User: A lysine in a loop of the target, an HNH endonuclease from Gordonia, lies alongside CDR3 of this nanobody. How do the two proteins meet there?

Target: MLGEHSTPITAPDDGNGNGNGNGNGNGHPRPSGLIVVTNRGPAPPADPTGHGGHQHPPPGAWTYAPSARLRNQILHSDHTCRYPLCSRPSHECELDHLVKFDHADPSAGGWTVALNLIPLCTPDHHRKHQALWTPTMHTDRTITWHNPTTGQDITTHPR

Starting nanobody: QVQLQESGGGLVQAGGSLRLSCAASGITISDYNVAWYRQTPGKQRERIAIIFLGGGTDYVDSVKGRFTISRDDAKNTMYLQMNSLIPEDTAVYYCNLKRYTWIGPEKFWGRGTQVTVSS

Folding the sequences together gives this model.
Amino acid sequence: MLGEHSTPITAPDDGNGNGNGNGNGNGHPRPSGLIVVTNRGPAPPADPTGHGGHQHPPPGAWTYAPSARLRNQILHSDHTCRYPLCSRPSHECELDHLVKFDHADPSAGGWTVALNLIPLCTPDHHRKHQALWTPTMHTDRTITWHNPTTGQDITTHPR
Amino acid sequence: QVQLQESGGGLVQAGGSLRLSCAASGITISDYNVAWYRQTPGKQRERIAIIFLGGGTDYVDSVKGRFTISRDDAKNTMYLQMNSLIPEDTAVYYCNLKRYTWIGPEKFWGRGTQVTVSS
């Protein structure tokens, strides 16, 4: 059984009330040899606007820099850079918006909320401009990375 | 291929009304901020109305209360209802879609439609 098998991020202060289930190979710790999990499919994709499923902006959503509390929440969930195959520790990373923040008009861009932020190390921050991957965040912080040229998908989990 | 096609422009008397339409093909407008811009000769194109992705709206002061932006996602079309027109509203009107991706902005423009308001 996956005894610590699900360690989904919890983001109650950003107004996201979605309580993650304890299913599948999702968000963690999951067992070596991966003993049976509940039969749950992957968590649904987060809102593609980058608003994290919020109808109204929670405090700080329209400020570019995440609060210390929001940063700590994300670093507790994501212990490494979330670029595919990277293992650099997340405390060495900056938080990056998956849907870009609009400095002139924050309501028009992605918001500073947990489901729109990932740790990204400086080298991978540069690599993202090669446009190899299109990320899709899920409500359990699983990310599906799609390569539009090859059709390849890579799934990463919060660790 | 993405195309935005404006229609409904033309000549109208001051005090009159027009309804502009912008039909989108090759793209789904519900994924974008939708906006109307206008441009007079010699000036920069200005945004006059927007519906943000979150559903809020905004207008420049010169058109507030007279113009109304709307969208019909089922028809993949956005609109601008223009009431109480004045000669200063004479311009080329453009529809616009914009959103942000991980690597940068993604924007599309229509070809423009002329609105001329005679006194």
């Amino acid at each position: 059984m996956l005894g610590e098998h699900s360690t989904p991020i919890t983001a109650p202060d950003d107004g996201n009330g979605n309580g993650n289930g304890n299913g599948n190979g999702n968000g963690h710790p999951r067992p070596s040899g991966l003993i049976v999990v509940t039969n749950r499919g992957p968590a649904p994709p987060a809102d593609p606007t980058g608003h994290g499923g919020h109808q109204h902006p929670p405090p700080g959503a329209w400020t570019y820099a995440p609060s210390a509390r929001l940063r700590n929440q994300i670093l507790h969930s994501d212990h490494t850079c979330r670029y595919p195959l990277c293992s650099r520790p997340s405390h060495e990373c900056e938080l990056d918006h998956l849907v870009k923040f609009d400095h002139a008009d924050p309501s028009a861009g992605g918001w500073t909320v947990a489901l729109n932020l990932i740790p990204l190390c400086t080298p991978d921050h540069h690599r993202k401009h090669q446009a190899l991957w299109t990320p899709t965040m899920h409500t359990d912080r699983t990310i599906t990375w799609h390569n539009p040229t090859t059709g390849q998908d890579i799934t990463t989990h919060p660790r | 291929q993405v195309q935005l096609q404006e229609s409904g422009g033309g000549l109208v008397q001051a005090g009159g009304s027009l309804r502009l339409s912008c039909a989108a093909s090759g793209i789904t407008i519900s994924d974008y901020n939708v906006a109307w811009y206008r441009q007079t000769p010699g000036k920069q194109r200005e945004r006059i109305a927007i519906i943000f992705l979150g559903g809020g709206t905004d207008y420049v002061d010169s058109v507030k209360g007279r113009f109304t932006i709307s969208r019909d996602d089922a028809k993949n079309t956005m609109y601008l209802q223009m009431n109480s027109l004045i000669p200063e509203d004479t311009a080329v009107y453009y529809c616009n879609l914009k959103r942000y991706t991980w690597i940068g902005p993604e924007k599309f423009w229509g070809r423009g439609t002329q609105v001329t308001v005679s006194s």

Reply: Numbering each chain sequentially, that lysine is target K100. Binder Y100 rests against it, while binder W102 sits among mostly hydrophobic target residues nearby. CDR2 meets target T49, D105, S107 and A108, and framework R47 forms a salt bridge with target D105. All structures and binding effects here are computed predictions, not measurements.

User: What would you expect F52W/G54L to do to binding, if anything?

Reply: Probably weaken it greatly. In CDR2, F52 lies against target D105, S107 and A108, while G54 has no stable contact. With both enlarged, the nanobody has no reliable placement. Crowding or the loss of glycine's flexibility could be responsible.

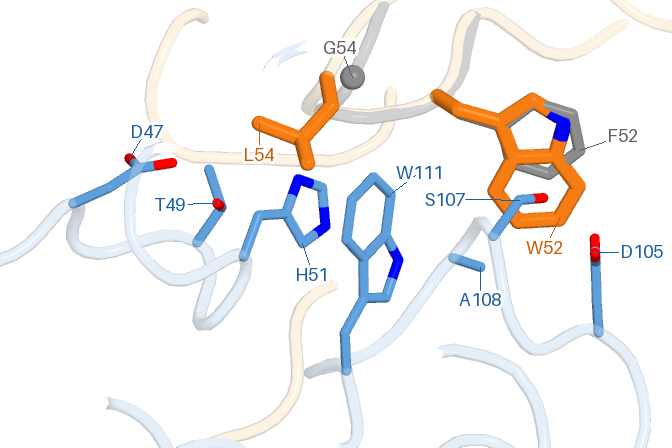
F52W/G54L overlaid on the earlier pose, with old side chains gray, new ones orange and target residues, including D105, S107 and A108, blue. These views use one predicted model apiece and draw its polar contacts as dashes; a bond that most other predictions lack is treated as absent in the text.

User: Does the Y100R/I103W variant retain less affinity than the running best?

Reply: Yes, it is predicted to retain far less. Binder Y100 contacts target K100 and G109 and hydrogen-bonds to target D102, while binder I103 grazes target K128, H129 and A131. Arginine gives up the ring and tryptophan adds bulk, but no dependable complex emerges to show which matters.

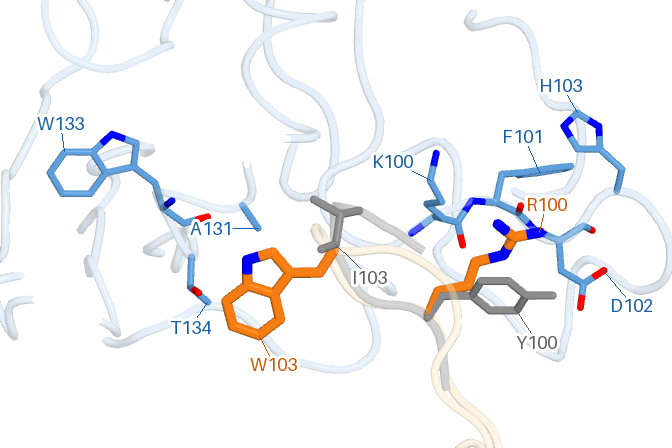
Y100R/I103W overlaid on the earlier pose, near target K100, D102 and A131.

User: For L53P/Y100F, which way does binding move, if at all?

Reply: Sharply downward in the prediction. Binder L53 originally touches target T49, and the variant finds no clear docking position. Phenylalanine lacks the hydroxyl for bonding to target D102, and proline restricts the CDR2 backbone, so either could contribute.

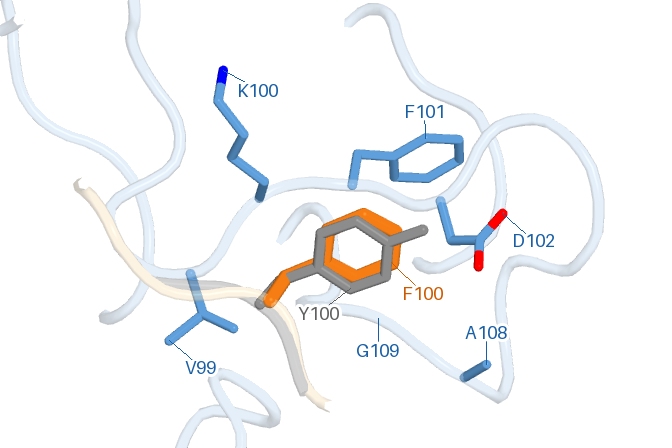
Y100F overlaid on the earlier pose, near target K100, D102 and G109.

User: What happens to binding if we go with F52A/L53F?

Reply: Predicted binding gets much weaker. Alanine removes the ring lying against target D105, S107 and A108, while phenylalanine enlarges the side chain beside target T49. Lost packing is a plausible cause, though the new arrangement is too uncertain to read.

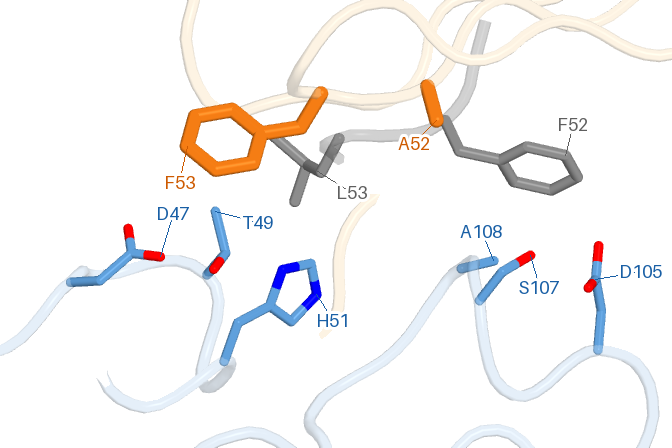
F52A/L53F overlaid on the earlier pose, near target T49, S107 and A108.

User: Does T101D/W102K weaken binding?

Reply: Yes, modelled binding falls steeply. Binder W102 nestles among target Y83, L98, L120, K128, P135 and W145. Its side chain hydrogen-bonds to target D96, and its backbone to target L98 and K128. Binder T101 only brushes target L98, V99 and K100. The variant has no settled placement. A charged lysine probably suits the tryptophan's pocket poorly, although the aspartate may also hurt.

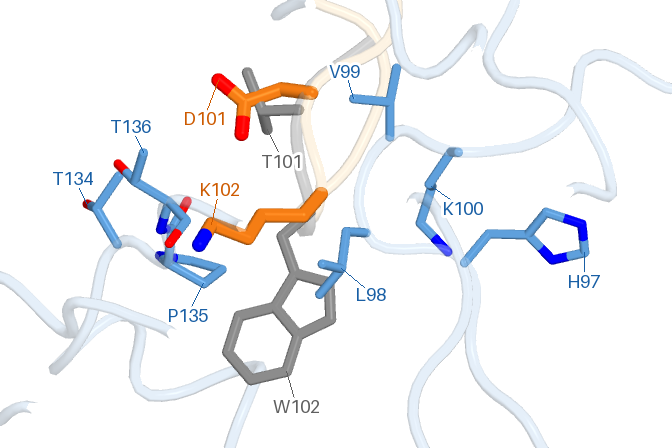
T101D/W102K overlaid on the earlier pose, near target L98, K100 and P135.

User: What effect would you expect from F52W/G104S?

Reply: Probably stronger binding, which makes this the running best. Binder W52 keeps target A108 but trades D105 and S107 for T49 and H51. S104, like the glycine before it, just grazes target K100. Binder I103 now packs against target K128, H129 and A131, which may outweigh losing binder N33's hydrogen bond to target A108 and binder L53's contact with target T49. Neither replacement can take sole credit.

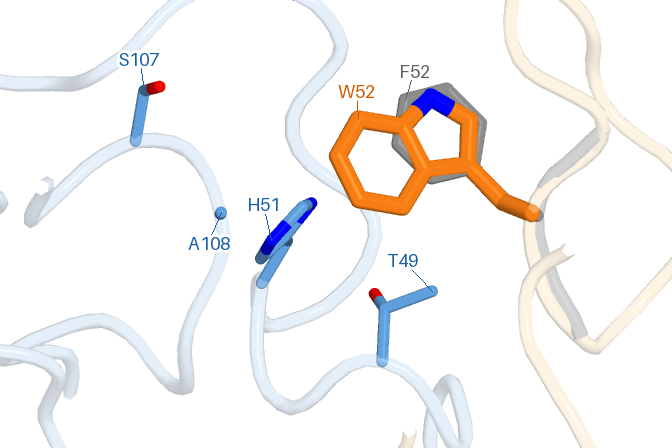
F52W with the old binder overlaid on the new pose, near target T49, H51 and A108.

User: Does Y100L/I103Y retain less affinity than the running best?

Reply: Yes, far less is expected. Leucine cannot reproduce binder Y100's hydrogen bond to target D102, and tyrosine may be too large where binder I103 meets target K128, H129 and A131. Both reasons are inferences, since the variant does not dock convincingly.

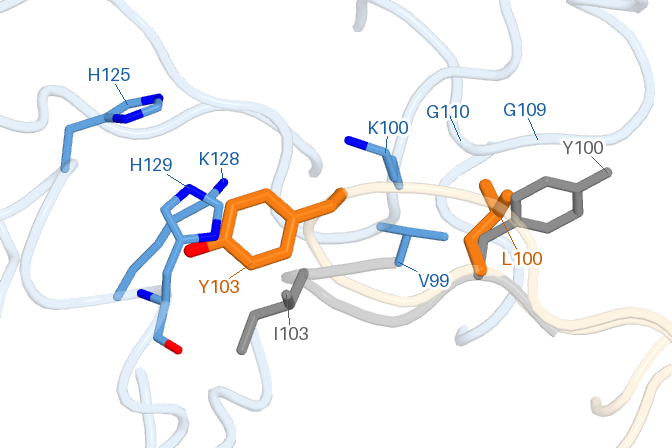
Y100L/I103Y overlaid on the earlier pose, near target K100, K128 and H129.

User: For L53F/Y100L, what is the direction of any change?

Reply: Downward: computed binding deteriorates greatly. In the running best, L53 touches target P48, and Y100 spans target V99, K100, D102, A108 and G109. The new contacts are unresolved. Losing the tyrosine is again a suspect, but L53F also appears in an earlier weakened variant.

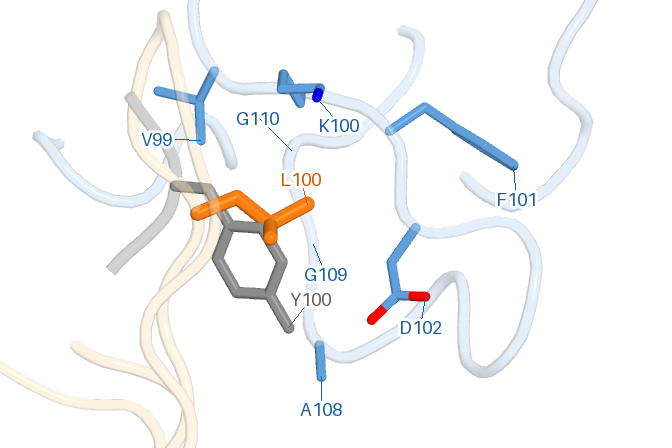
Y100L near target V99, K100, D102 and A108.

User: What happens to binding with T101N/P105A?

Reply: It is predicted to improve greatly, and this variant becomes the running best. Binder N101 keeps threonine's backbone-to-backbone hydrogen bond with target K100, while A105 touches that lysine less than proline does. Binder R47 gains a hydrogen bond to target S107. These small shifts hardly explain so large a gain, though removing proline may let CDR3 settle more comfortably.

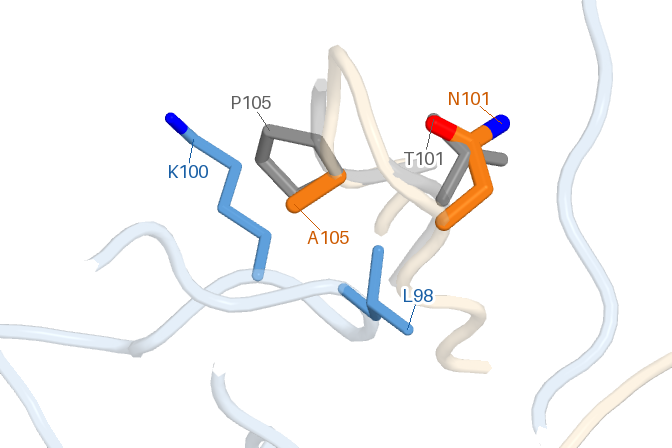
T101N/P105A near target L98 and K100.

User: Does W52Q/L53Q weaken binding?

Reply: Yes, severely in the prediction. Binder W52's packing against target T49, H51 and A108 dwindles to glancing contact with H51 and S107, and Q53 only skims target P48, where leucine packs. Binder K107 also loses its salt bridge to target D102. Flexible, polar glutamines seem to cover this patch poorly.

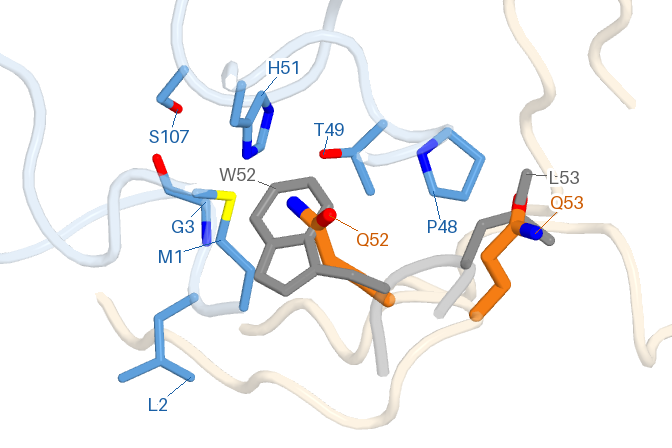
W52Q/L53Q near target P48, T49, H51 and S107.

User: What would you expect W52F/L53I to do?

Reply: Probably strengthen binding, so both replacements carry into the running best. The restored F52 keeps tryptophan's contacts with target T49, H51 and A108, while I53 lets go of target P48. Binder I50 and K98 now also pack against target A108, suggesting a closer fit around that small side chain.

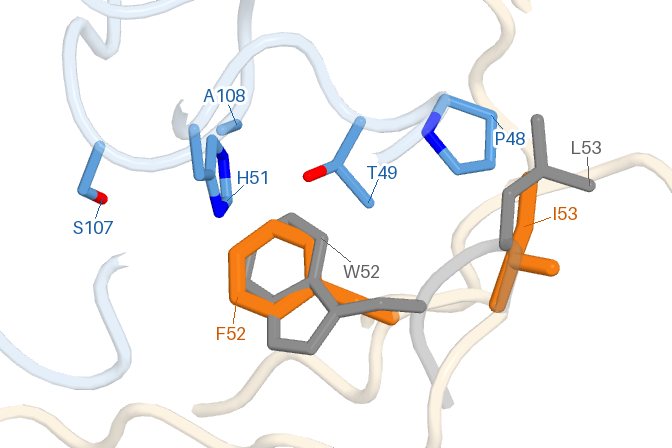
W52F/L53I near target P48, T49, H51 and A108.

User: Does N101D/I103Y hold less affinity than the running best?

Reply: Yes, its computed affinity is much lower. Binder N101 bonds to target K100 through the backbone, which aspartate could also do, yet no trustworthy complex forms. The added charge may be unfavorable, or tyrosine may crowd binder I103's place against target K128, H129 and A131.

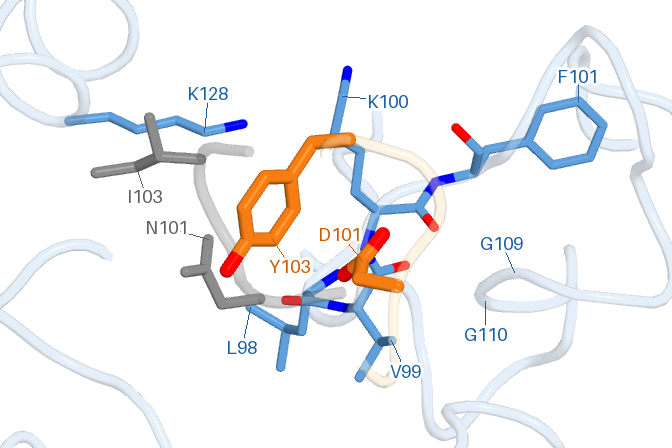
N101D/I103Y overlaid on the earlier pose, near target L98, K100 and K128.

User: Which way, if any, does Y100V/S104F shift binding?

Reply: Far downward, as modelled. Binder V100 touches target V99 and K100 but lacks tyrosine's reach to D102, A108 and G109, along with its hydrogen bond. F104, like serine, merely brushes target K100. Binder K107 loses its salt bridge to target D102, and binder I103 loses target H129. The shorter side chain at position 100 seems the likelier cause.

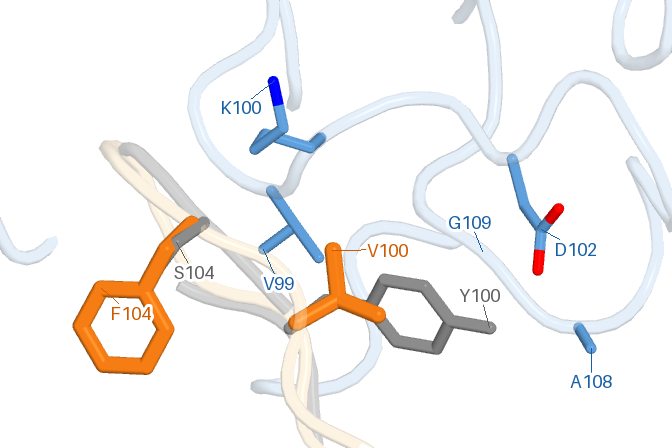
Y100V/S104F near target V99, K100 and D102.

User: What happens if we go with D58E/S104Y?

Reply: Nothing really; predicted binding is roughly unchanged, and the running best stays. In CDR2, D58 grazes target W62 and S107, whereas the longer glutamate hydrogen-bonds to S107. Binder Y104 remains marginal at target K100. Binder N33 regains its bond to target A108, but binder I103 loses target H129, so gains and losses may cancel.

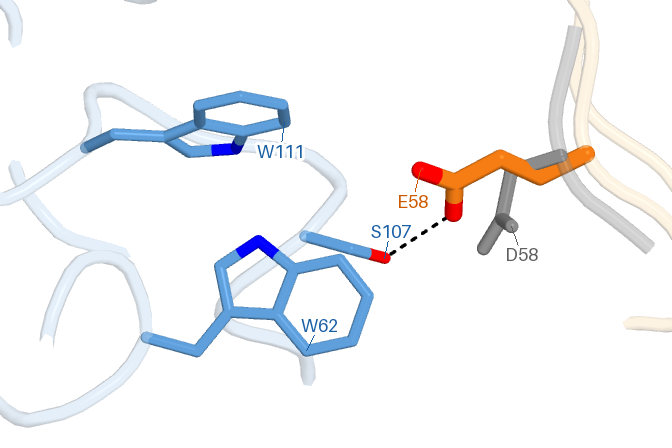
D58E near target W62, S107 and W111.

User: Does Y100R/S104Y weaken binding?

Reply: Yes, it is expected to. Binder R100 forms a salt bridge with target D102 and hydrogen-bonds to the backbone of target K100 and F101, but gives up tyrosine's packing against target A108 and G109. Binder Y104 only skims target K100 and A131. Binder K107 loses its own bridge to D102, and binder I103 loses target H129. Arginine may therefore just displace an existing charge pair while sacrificing packing.

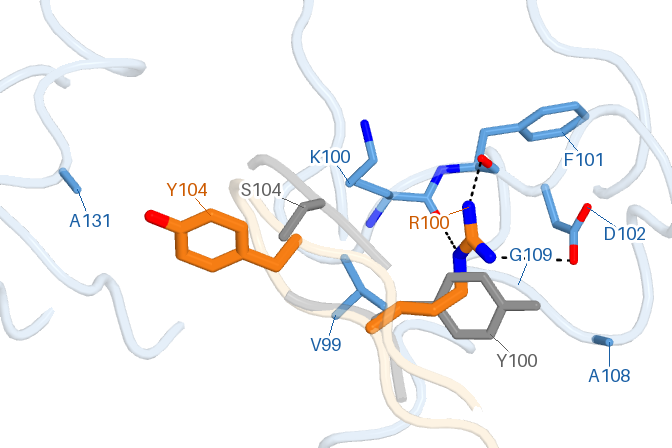
Y100R/S104Y near target K100, F101, D102 and A131.

User: What would you expect of N33T/D58S?

Reply: Probably no change in binding, so the running best stands. N33, in CDR1, lightly touches target T49 and A108, as binder D58 does target W62 and S107. Neither new side chain makes a lasting contact, which suggests there is little to lose here.

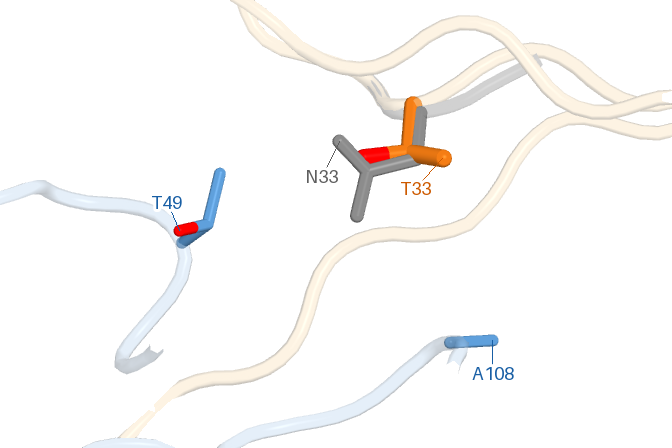
N33T near target T49 and A108.

User: Which design is best overall?

Reply: The one carrying L53I/T101N/G104S/P105A, with phenylalanine back at position 52. It is predicted to bind far better than the start, with a confidently modelled interface.

Its sequence: QVQLQESGGGLVQAGGSLRLSCAASGITISDYNVAWYRQTPGKQRERIAIIFIGGGTDYVDSVKGRFTISRDDAKNTMYLQMNSLIPEDTAVYYCNLKRYNWISAEKFWGRGTQVTVSS

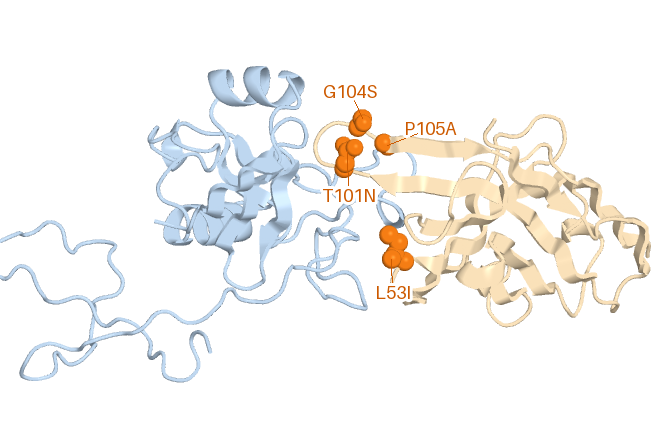
The whole final complex, with the target pale blue, the binder pale orange and side chains that differ from the start as orange spheres.

User: What does this target want from a binder?

Reply: The predictions favor a CDR3 with tryptophan at 102, filling the hydrophobic pocket and bonding to target D96, and tyrosine at 100, combining ring packing with a hydrogen bond to target D102. They also favor a neutral residue at 101, whose backbone pairs with target K100, and isoleucine at 103 against target K128, H129 and A131. Asparagine at 101 does well together with alanine at 105.

Around target A108, they favor an aromatic ring at binder position 52, supported by binder I50 and K98. Positive charges at binder R47 and K107 pair with target D105 and D102, while binder positions 33, 58 and 104 appear more tolerant.

They disfavor replacing binder Y100 or W102, removing the ring at 52, and placing aspartate at 101 or a large aromatic at 103. Because the replacements all come in pairs, each of these single-position preferences remains an inference.